The target is a DUF4286 family protein from Cyclonatronum.

Target sequence: MHLYVVSIHIQKAAESRWVAWMTETHIPEVLDTGLFHGCRMFRSELQHREGYTTYRMHYTLKSRQAFDTYEKVFAPALRNSAPPEFTGRFTAERDLLEMVEE

Starting minibinder sequence: NEEKLIKKSLEKVEEIISKFKKLVKEGKHYKGEEKKDFKEEVKNLIKWFSKKYIRINRKFKDNEVARKFLEELAEEMARLIEELEEYLEKRR

Predicted structure:
């Protein structure tokens, strides 16, 4: 099983509107690629950046190949899809994890 | 007629793949300024494919035949992109 993790550090002033956009638009669009089983969205309680809140999206992949397809075909459009009001208001970090136990 | 709408929608996605193949065939040898324009056109076609794909997959999400066919088209597009990237890397 592979887990795609997207970590976002969003300015507190834009946080509520960003969460709404993520849950109502962006996450559904990622899932509509058909390459993931689902997504769980978490707010970090231990990671602190002054003025920011950290969120981590956990996308469960259908296969390792599904990630390659996502990266080649869909990521260019989806990673640049945030509305202009969020330009400069968040940063993103991404990782791909392979489950080593179970 | 749902089946007619699905077929028409899938043909639109296939047309984008056909345009991508033509663009790559004509432009993969470009140098200088033409290579920059070519890469931008490639990026735009990939974005167009992804947006059209997502719209159609959402509209017909309960149709297994459409989803499976779309999955095959995405895998084909991924292979075409990978082949182009490998070609360009060897000519760096």
């Amino acid at each position: 099983m592979h887990l795609y993790v997207v970590s976002i550090h969003i300015q507190k002033a834009a946080e509520s509107r960003w969460v709404a956009w993520m849950t109502e638009t962006h996450i559904p669009e990622v899932l509509d690629t058909g390459l993931f089983h689902g997504c769980r969205m978490f707010r970090s309680e231990l990671q602190h950046r002054e003025g920011y809140t950290t969120y981590r999206m956990h996308y469960t992949l259908k296969s390792r190949q599904a990630f390659d397809t996502y990266e080649k075909v869909f990521a260019p459009a989806l990673r640049n899809s945030a509305p202009p009001e969020f330009t400069g208001r968040f940063t993103a970090e991404r990782d791909l994890l392979e489950m080593v136990e179970e | 007629n749902e089946e007619k709408l699905i077929k028409k929608s899938l043909e639109k996605v296939e047309e984008i793949i056909s345009k991508f193949k033509k663009l790559v065939k004509e432009g993969k040898h470009y140098k200088g300024e033409e290579k920059k324009d070519f890469k931008e056109e490639v990026k735009n076609l990939i974005k167009w494919f992804s947006k059209k794909y997502i719209r159609i997959n959402r509209k017909f999400k309960d149709n297994e035949v459409a989803r499976k066919f779309l999955e095959e088209l995405a895998e084909e597009m991924a292979r075409l992109i990978e082949e182009l990237e490998e070609y360009l890397e060897k000519r760096r």

All structures and outcomes described here are computed predictions, not experimental measurements.

## Trial 1

The binder mutations p.Phe49Tyr and p.Ile81Phe enlarge two residues that meet target Val73, one from helix 2 and one from helix 3. Ile81 also touches target Lys72. The pair is predicted to be very harmful, so the starting design remains the parent sequence.

Tyr49 keeps its contact, but Phe81 reaches only target Lys72. The space around target Val73 may be too tight for the added bulk.

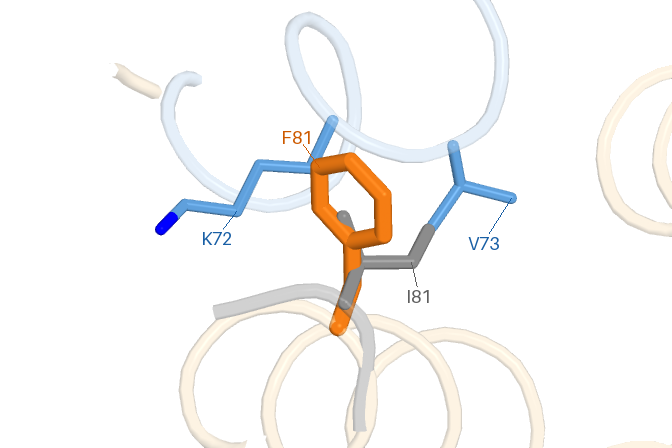
Binder p.Ile81Phe beside target Lys72 and Val73, with the old side chain gray, the new one orange and target residues blue. In every panel, a dashed line is a polar contact in that particular model; the description keeps to bonds found in a majority of the models.

## Trial 2

Binder Ile46, in helix 2, rests on target Val73, and binder Ala78, in helix 3, on target Thr69. Together, p.Ile46Leu and p.Ala78Thr are predicted to be harmful and are dropped.

Thr78 hydrogen-bonds to target Thr69, and binder Ser50 to the backbone of target Val73, but Leu46 only grazes the target. The new bonds may not repay the looser hydrophobic packing.

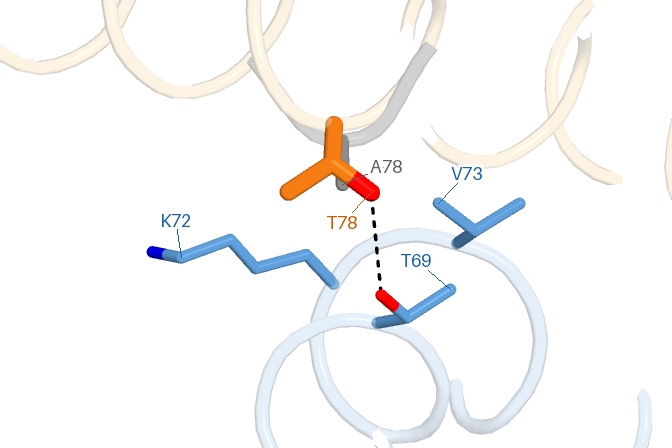
Binder p.Ala78Thr near target Thr69, Lys72 and Val73.

## Trial 3

Here p.Ser50Ala removes a hydroxyl from a helix 2 residue against target Phe74, while p.Glu71Leu changes a helix 3 residue with no steady target contact. The combination is predicted to be helpful, and both mutations enter the parent sequence.

Ala50 still meets target Phe74, Leu71 brushes target Leu35, and binder Lys47 gains target Pro76. A methyl group plausibly suits the aromatic ring better, and both replacements favor helix formation, but their contributions cannot be separated.

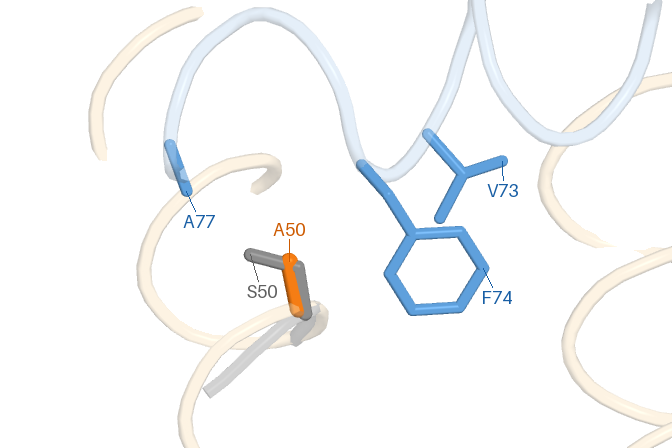
Binder p.Ser50Ala near target Val73, Phe74 and Ala77.

## Trial 4

This trial combines p.Lys47Asp, p.Ile54Lys, p.Arg58Asn and p.Ile81Phe. Along helix 2, Lys47 touches target Pro76 and Ala77, Ile54 sits against target Thr33, Phe74 and Leu78, and Arg58 forms a salt bridge with target Asp32. The set is predicted to be very harmful and is discarded.

No reliable bound arrangement emerges. Burying a charge at position 54 is a plausible cause, though Phe81 is also suspect.

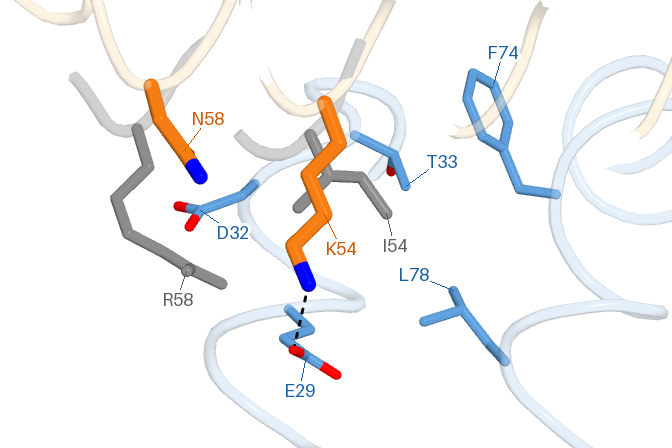
Binder p.Ile54Lys and p.Arg58Asn near target Asp32, Thr33, Phe74 and Leu78.

## Trial 5

Now p.Arg58Asn, at the salt bridge to target Asp32, accompanies p.Lys47Ile, beside target Pro76 and Ala77. They are predicted to be harmless, but without a gain the parent sequence stays.

Both new residues keep the old neighbors, although the salt bridge disappears. Neither positive charge seems essential.

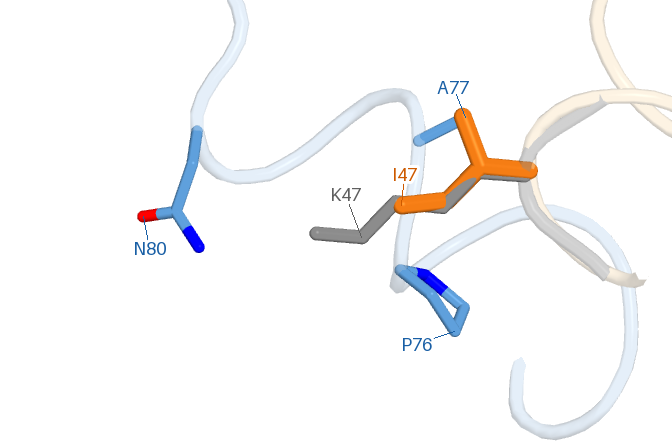
Binder p.Lys47Ile near target Pro76 and Ala77.

## Trial 6

In helix 2, p.Ile46Val and p.Ala50Gly trim residues facing target Val73 and Phe74, while p.Tyr53Glu and p.Asn57Leu replace residues hydrogen-bonded to the target backbone at Thr33 and Asp32, respectively. The result is predicted to be harmful, and none is kept.

Both hydrogen bonds vanish, Val46 shifts to target Pro76, and Gly50 makes only glancing contacts. Leu57 finds target Thr33 and Phe74, which apparently cannot offset the losses. Glycine may also loosen the helix.

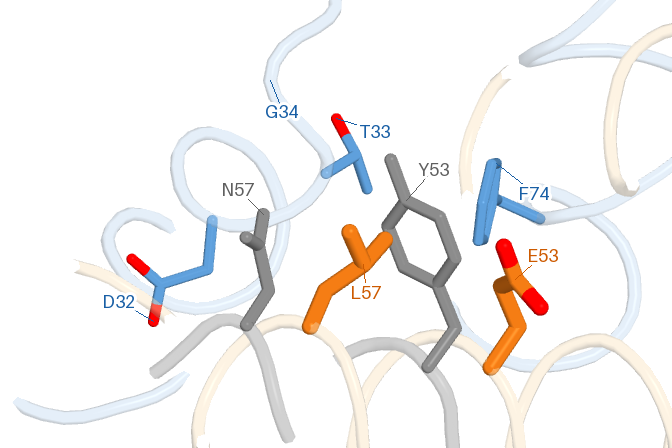
Binder p.Asn57Leu and p.Tyr53Glu near target Asp32, Thr33 and Phe74.

## Trial 7

The mutations p.Tyr53Ala and p.Ile54Arg replace two residues covering target Thr33 and Phe74, and p.Arg58Met and p.Glu85Thr replace the salt-bridge partners of target Asp32 and Lys72. Predicted to be very harmful, the set is rejected.

Arg54 pairs with target Glu29, but Ala53 loses target Thr33, Thr85 disengages, and binder Ala74 leaves target Phe74. One new salt bridge probably cannot replace the nonpolar cover around that ring.

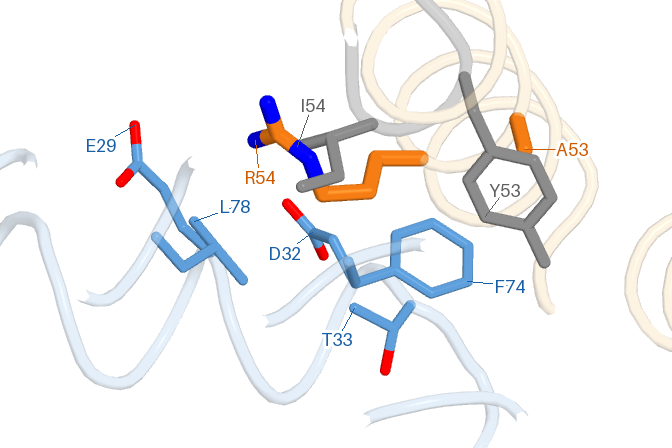
Binder p.Ile54Arg and p.Tyr53Ala near target Glu29, Thr33 and Phe74.

## Trial 8

Binder Phe49 leans on target Val73, while binder Leu71 skims target Leu35. Applying p.Phe49Leu and p.Leu71Ile is predicted to be very harmful, so the parent sequence stands.

Ile71 remains peripheral, but Leu49 and binder Ile46 both lose target Val73, and binder Tyr53 loses target Thr33. Even conservative substitutions can apparently shift a whole interface, perhaps because the ring at position 49 supports its neighbors.

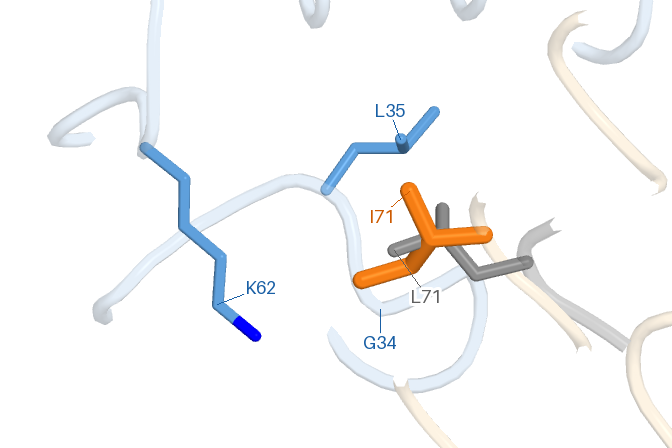
Binder p.Leu71Ile near target Gly34, Leu35 and Lys62.

## Trial 9

In helix 1, p.Glu14Lys reverses a charge with no steady target contact, while p.Tyr53His changes the ring against target Thr33 and Phe74. The pair is predicted to be harmless, though it is not adopted.

Lys14 stays unengaged, and His53 keeps only target Phe74. The tyrosine's hydrogen bond therefore looks dispensable.

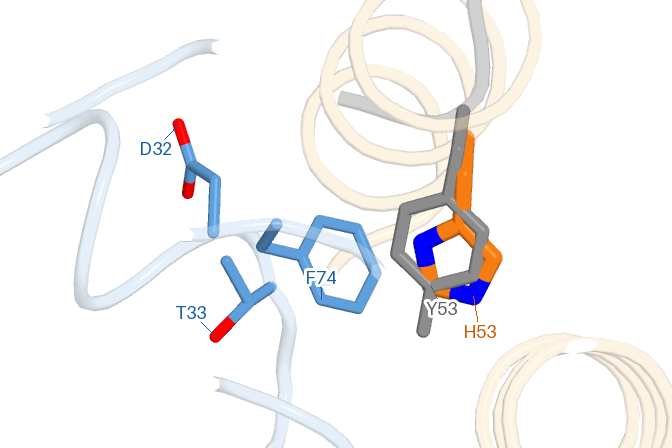
Binder p.Tyr53His near target Thr33 and Phe74.

## Trial 10

Two contacts with target Val73 change through p.Phe49Ile and p.Ile81Met, alongside p.Leu71Arg near target Leu35 and p.Ala78Pro against target Thr69. This variant is predicted to be very harmful and is set aside.

The binder can no longer be placed with confidence. Proline lacks the backbone hydrogen that a helix needs and may distort helix 3, although the other mutations could contribute.

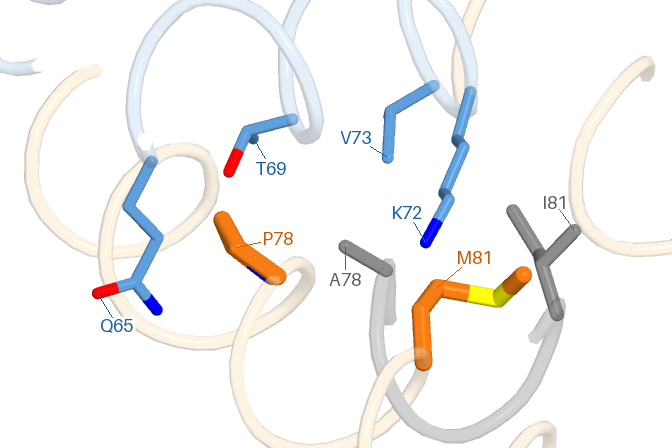
Binder p.Ala78Pro and p.Ile81Met near target Thr69, Lys72 and Val73.

## Trial 11

Here p.Ile46Asp and p.Met77Leu alter residues on target Val73, p.Tyr53Leu removes the ring beside target Thr33 and Phe74, and p.Glu85Asp shortens the partner of target Lys72. Their joint effect is predicted to be very harmful, and all are dropped.

Leu77 holds its contact and Leu53 keeps target Phe74, but Asp85 hardly reaches the target. Asp46 and binder Phe49 both lose target Val73, suggesting that this nonpolar patch tolerates a carboxylate poorly.

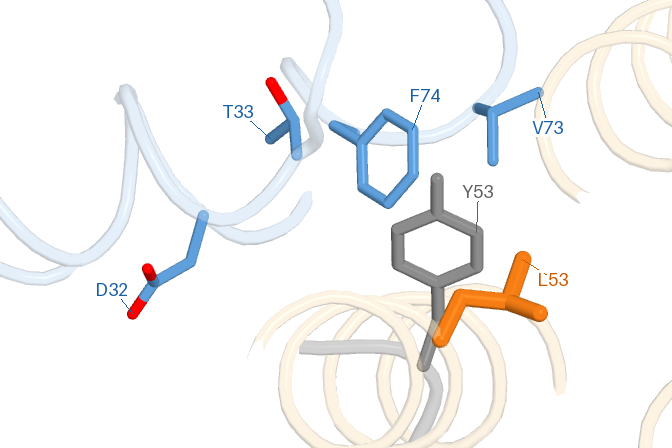
Binder p.Tyr53Leu near target Thr33, Val73 and Phe74.

## Trial 12

Both p.Arg58Lys and p.Glu75Asp preserve charge. Arg58 pairs with target Asp32, while Glu75, in helix 3, grazes target Gln65 and Thr69. The exchange is predicted to be harmless, leaving the parent sequence unchanged.

Lys58 touches target Asp32 without a salt bridge, and Asp75 hydrogen-bonds to target Thr69. Such polar contacts may be worth little because water competes for them.

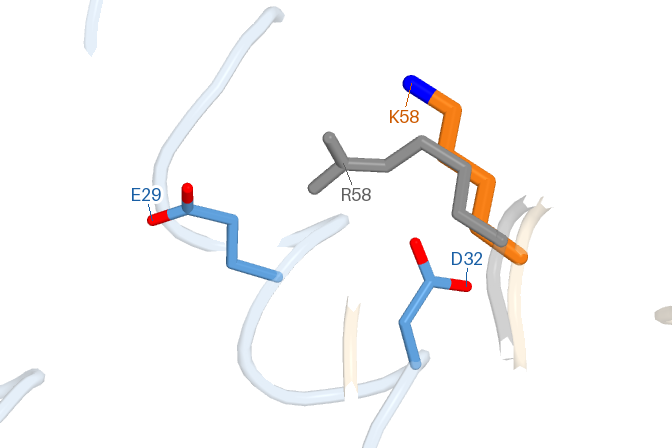
Binder p.Arg58Lys near target Glu29 and Asp32.

## Trial 13

With p.Lys47Asn, the residue beside target Pro76 and Ala77 shortens, and with p.Ala78His, the one on target Thr69 grows. These mutations are predicted to be harmless and are not retained.

His78 reaches target Asp68 and Lys72 and hydrogen-bonds to target Thr69, while Asn47 loses target Pro76. Position 78 evidently has room for a ring, although added contacts do not guarantee improvement.

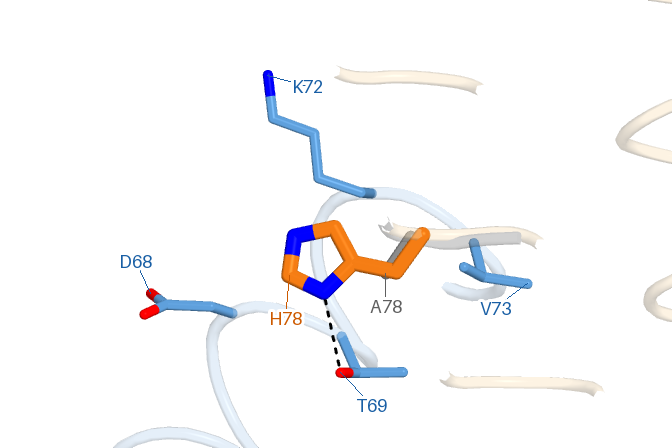
Binder p.Ala78His near target Asp68, Thr69 and Lys72.

## Trial 14

Two neighbors of target Phe74 change through p.Ala50Glu and p.Tyr53Leu, joined by p.Leu71Ala near target Leu35 and p.Glu85Gln at the salt bridge to target Lys72. The combination is predicted to be very harmful and goes no further.

There is no dependable complex to inspect. One possibility is that glutamate is too large and too charged for the space at position 50.

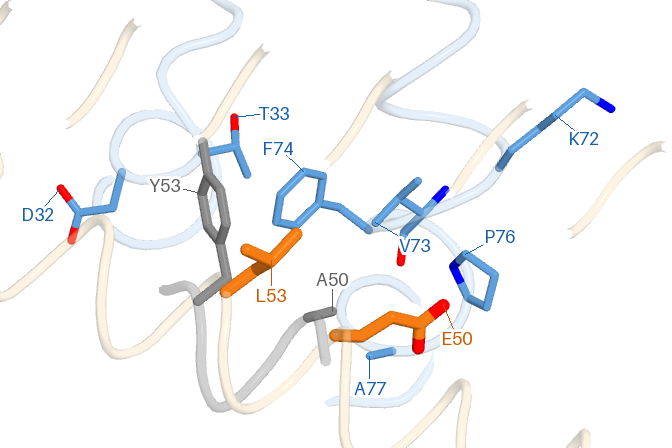
Binder p.Ala50Glu and p.Tyr53Leu near target Thr33, Val73 and Phe74.

## Trial 15

In helix 3, p.Glu75Asn alters a light contact with target Gln65 and Thr69, and p.Glu85Asp shortens the residue paired with target Lys72. Predicted to be harmless, they do not displace the parent sequence.

Asn75 hydrogen-bonds to target Thr69, while Asp85 loses the salt bridge. Either both effects are small or they cancel.

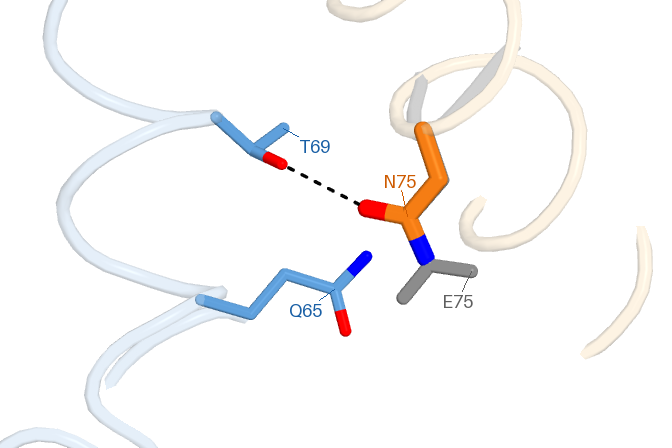
Binder p.Glu75Asn near target Gln65 and Thr69.

## Trial 16

This trial makes p.Ile46Leu and p.Phe49Asn against target Val73, p.Ala50Gln against target Phe74, and p.Glu75Gln near target Gln65 and Thr69. It is predicted to be very harmful, and nothing carries forward.

The binder's placement becomes uncertain, so contacts offer no explanation. Amides at positions 49 and 50 would probably lack hydrogen-bond partners on this nonpolar surface.

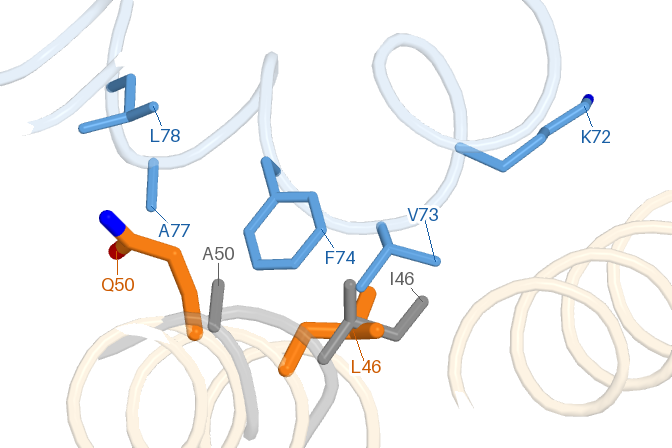
Binder p.Ala50Gln and p.Ile46Leu near target Val73, Phe74 and Ala77.

## Trial 17

The mutations are p.Lys43Gln, p.Asn57Tyr, p.Arg58Ser and p.Ala78Phe. Lys43, in helix 2, has no steady target contact, Asn57 and Arg58 engage target Asp32, and Ala78 meets target Thr69. The set is predicted to be helpful, and all four join the parent sequence.

Tyr57 lies against target Asp32 and Gly34, and Phe78 spans target Asp68, Thr69 and Lys72. Ser58 hydrogen-bonds to target Asp32, which gains a salt bridge from binder Lys61, while Gln43 brushes target Pro76. The rings plausibly broaden the buried surface, but no single mutation can be credited.

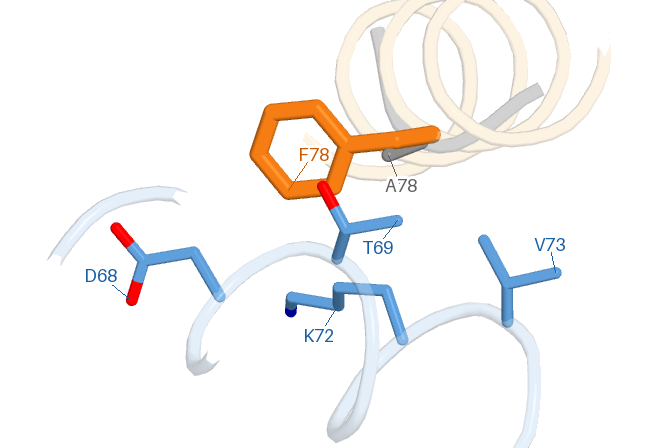
Binder p.Ala78Phe near target Asp68, Thr69 and Lys72.

## Trial 18

Along helix 2, p.Ile46Tyr and p.Phe49Met change contacts with target Val73, p.Ala50Pro the contact with target Phe74, and p.Tyr57Arg those with target Asp32 and Gly34. Together they are predicted to be very harmful and are discarded.

Met49 keeps target Val73, but Tyr46 loses it, and Arg57 lands near target Lys62. Repulsion between those positive charges and a proline within the helix are both likely costs.

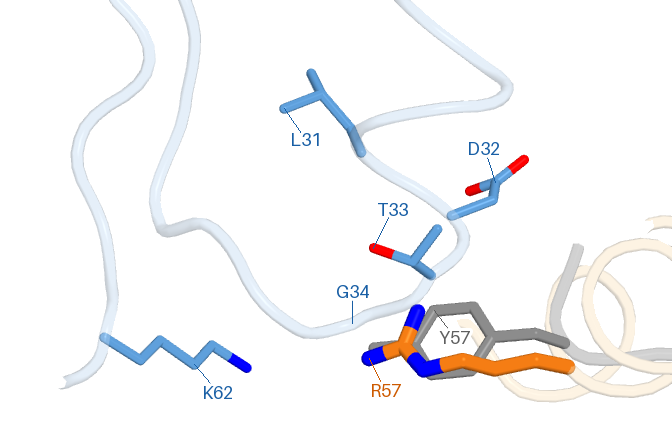
Binder p.Tyr57Arg near target Thr33, Gly34 and Lys62.

## What the predictions favor

The best design comes from trial 17 and is predicted to be far better than the start. It carries p.Lys43Gln, p.Ser50Ala, p.Asn57Tyr, p.Arg58Ser, p.Glu71Leu and p.Ala78Phe.

Final sequence: NEEKLIKKSLEKVEEIISKFKKLVKEGKHYKGEEKKDFKEEVQNLIKWFAKKYIRIYSKFKDNEVARKFLLELAEEMFRLIEELEEYLEKRR

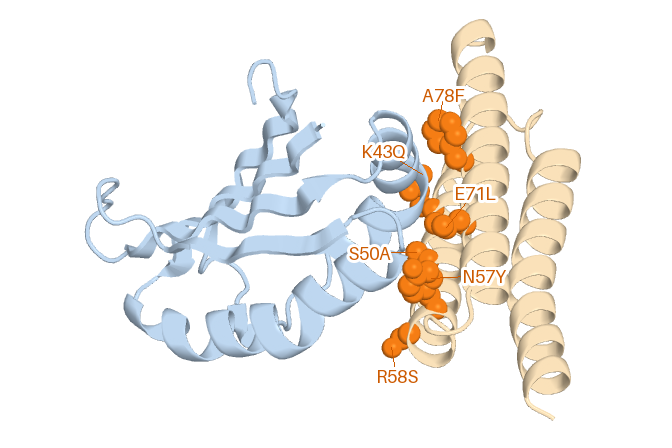
The final complex, with the target pale blue, the binder pale orange and side chains that differ from the start as orange spheres.

The predictions favor a closely fitted hydrophobic core. Binder Ile46, Phe49, Met77 and Ile81 surround target Val73, while small Ala50 and Ala74, aromatic Tyr53 and aliphatic Ile54 cover target Phe74. Beyond that core, the favored design places aromatic rings at binder positions 57 and 78 and leucine at 71, and offers polar partners to target Asp32 and Lys72. Binder positions 47, 58, 75 and 85 tolerate some variation, and no single salt bridge appears essential.

Because the mutations come in groups, the cautions are inferences: avoid reshaping binder positions 46, 49 and 81, putting charges or amides into the core, placing proline or glycine within the contact helices, and bringing positive charge close to target Lys62.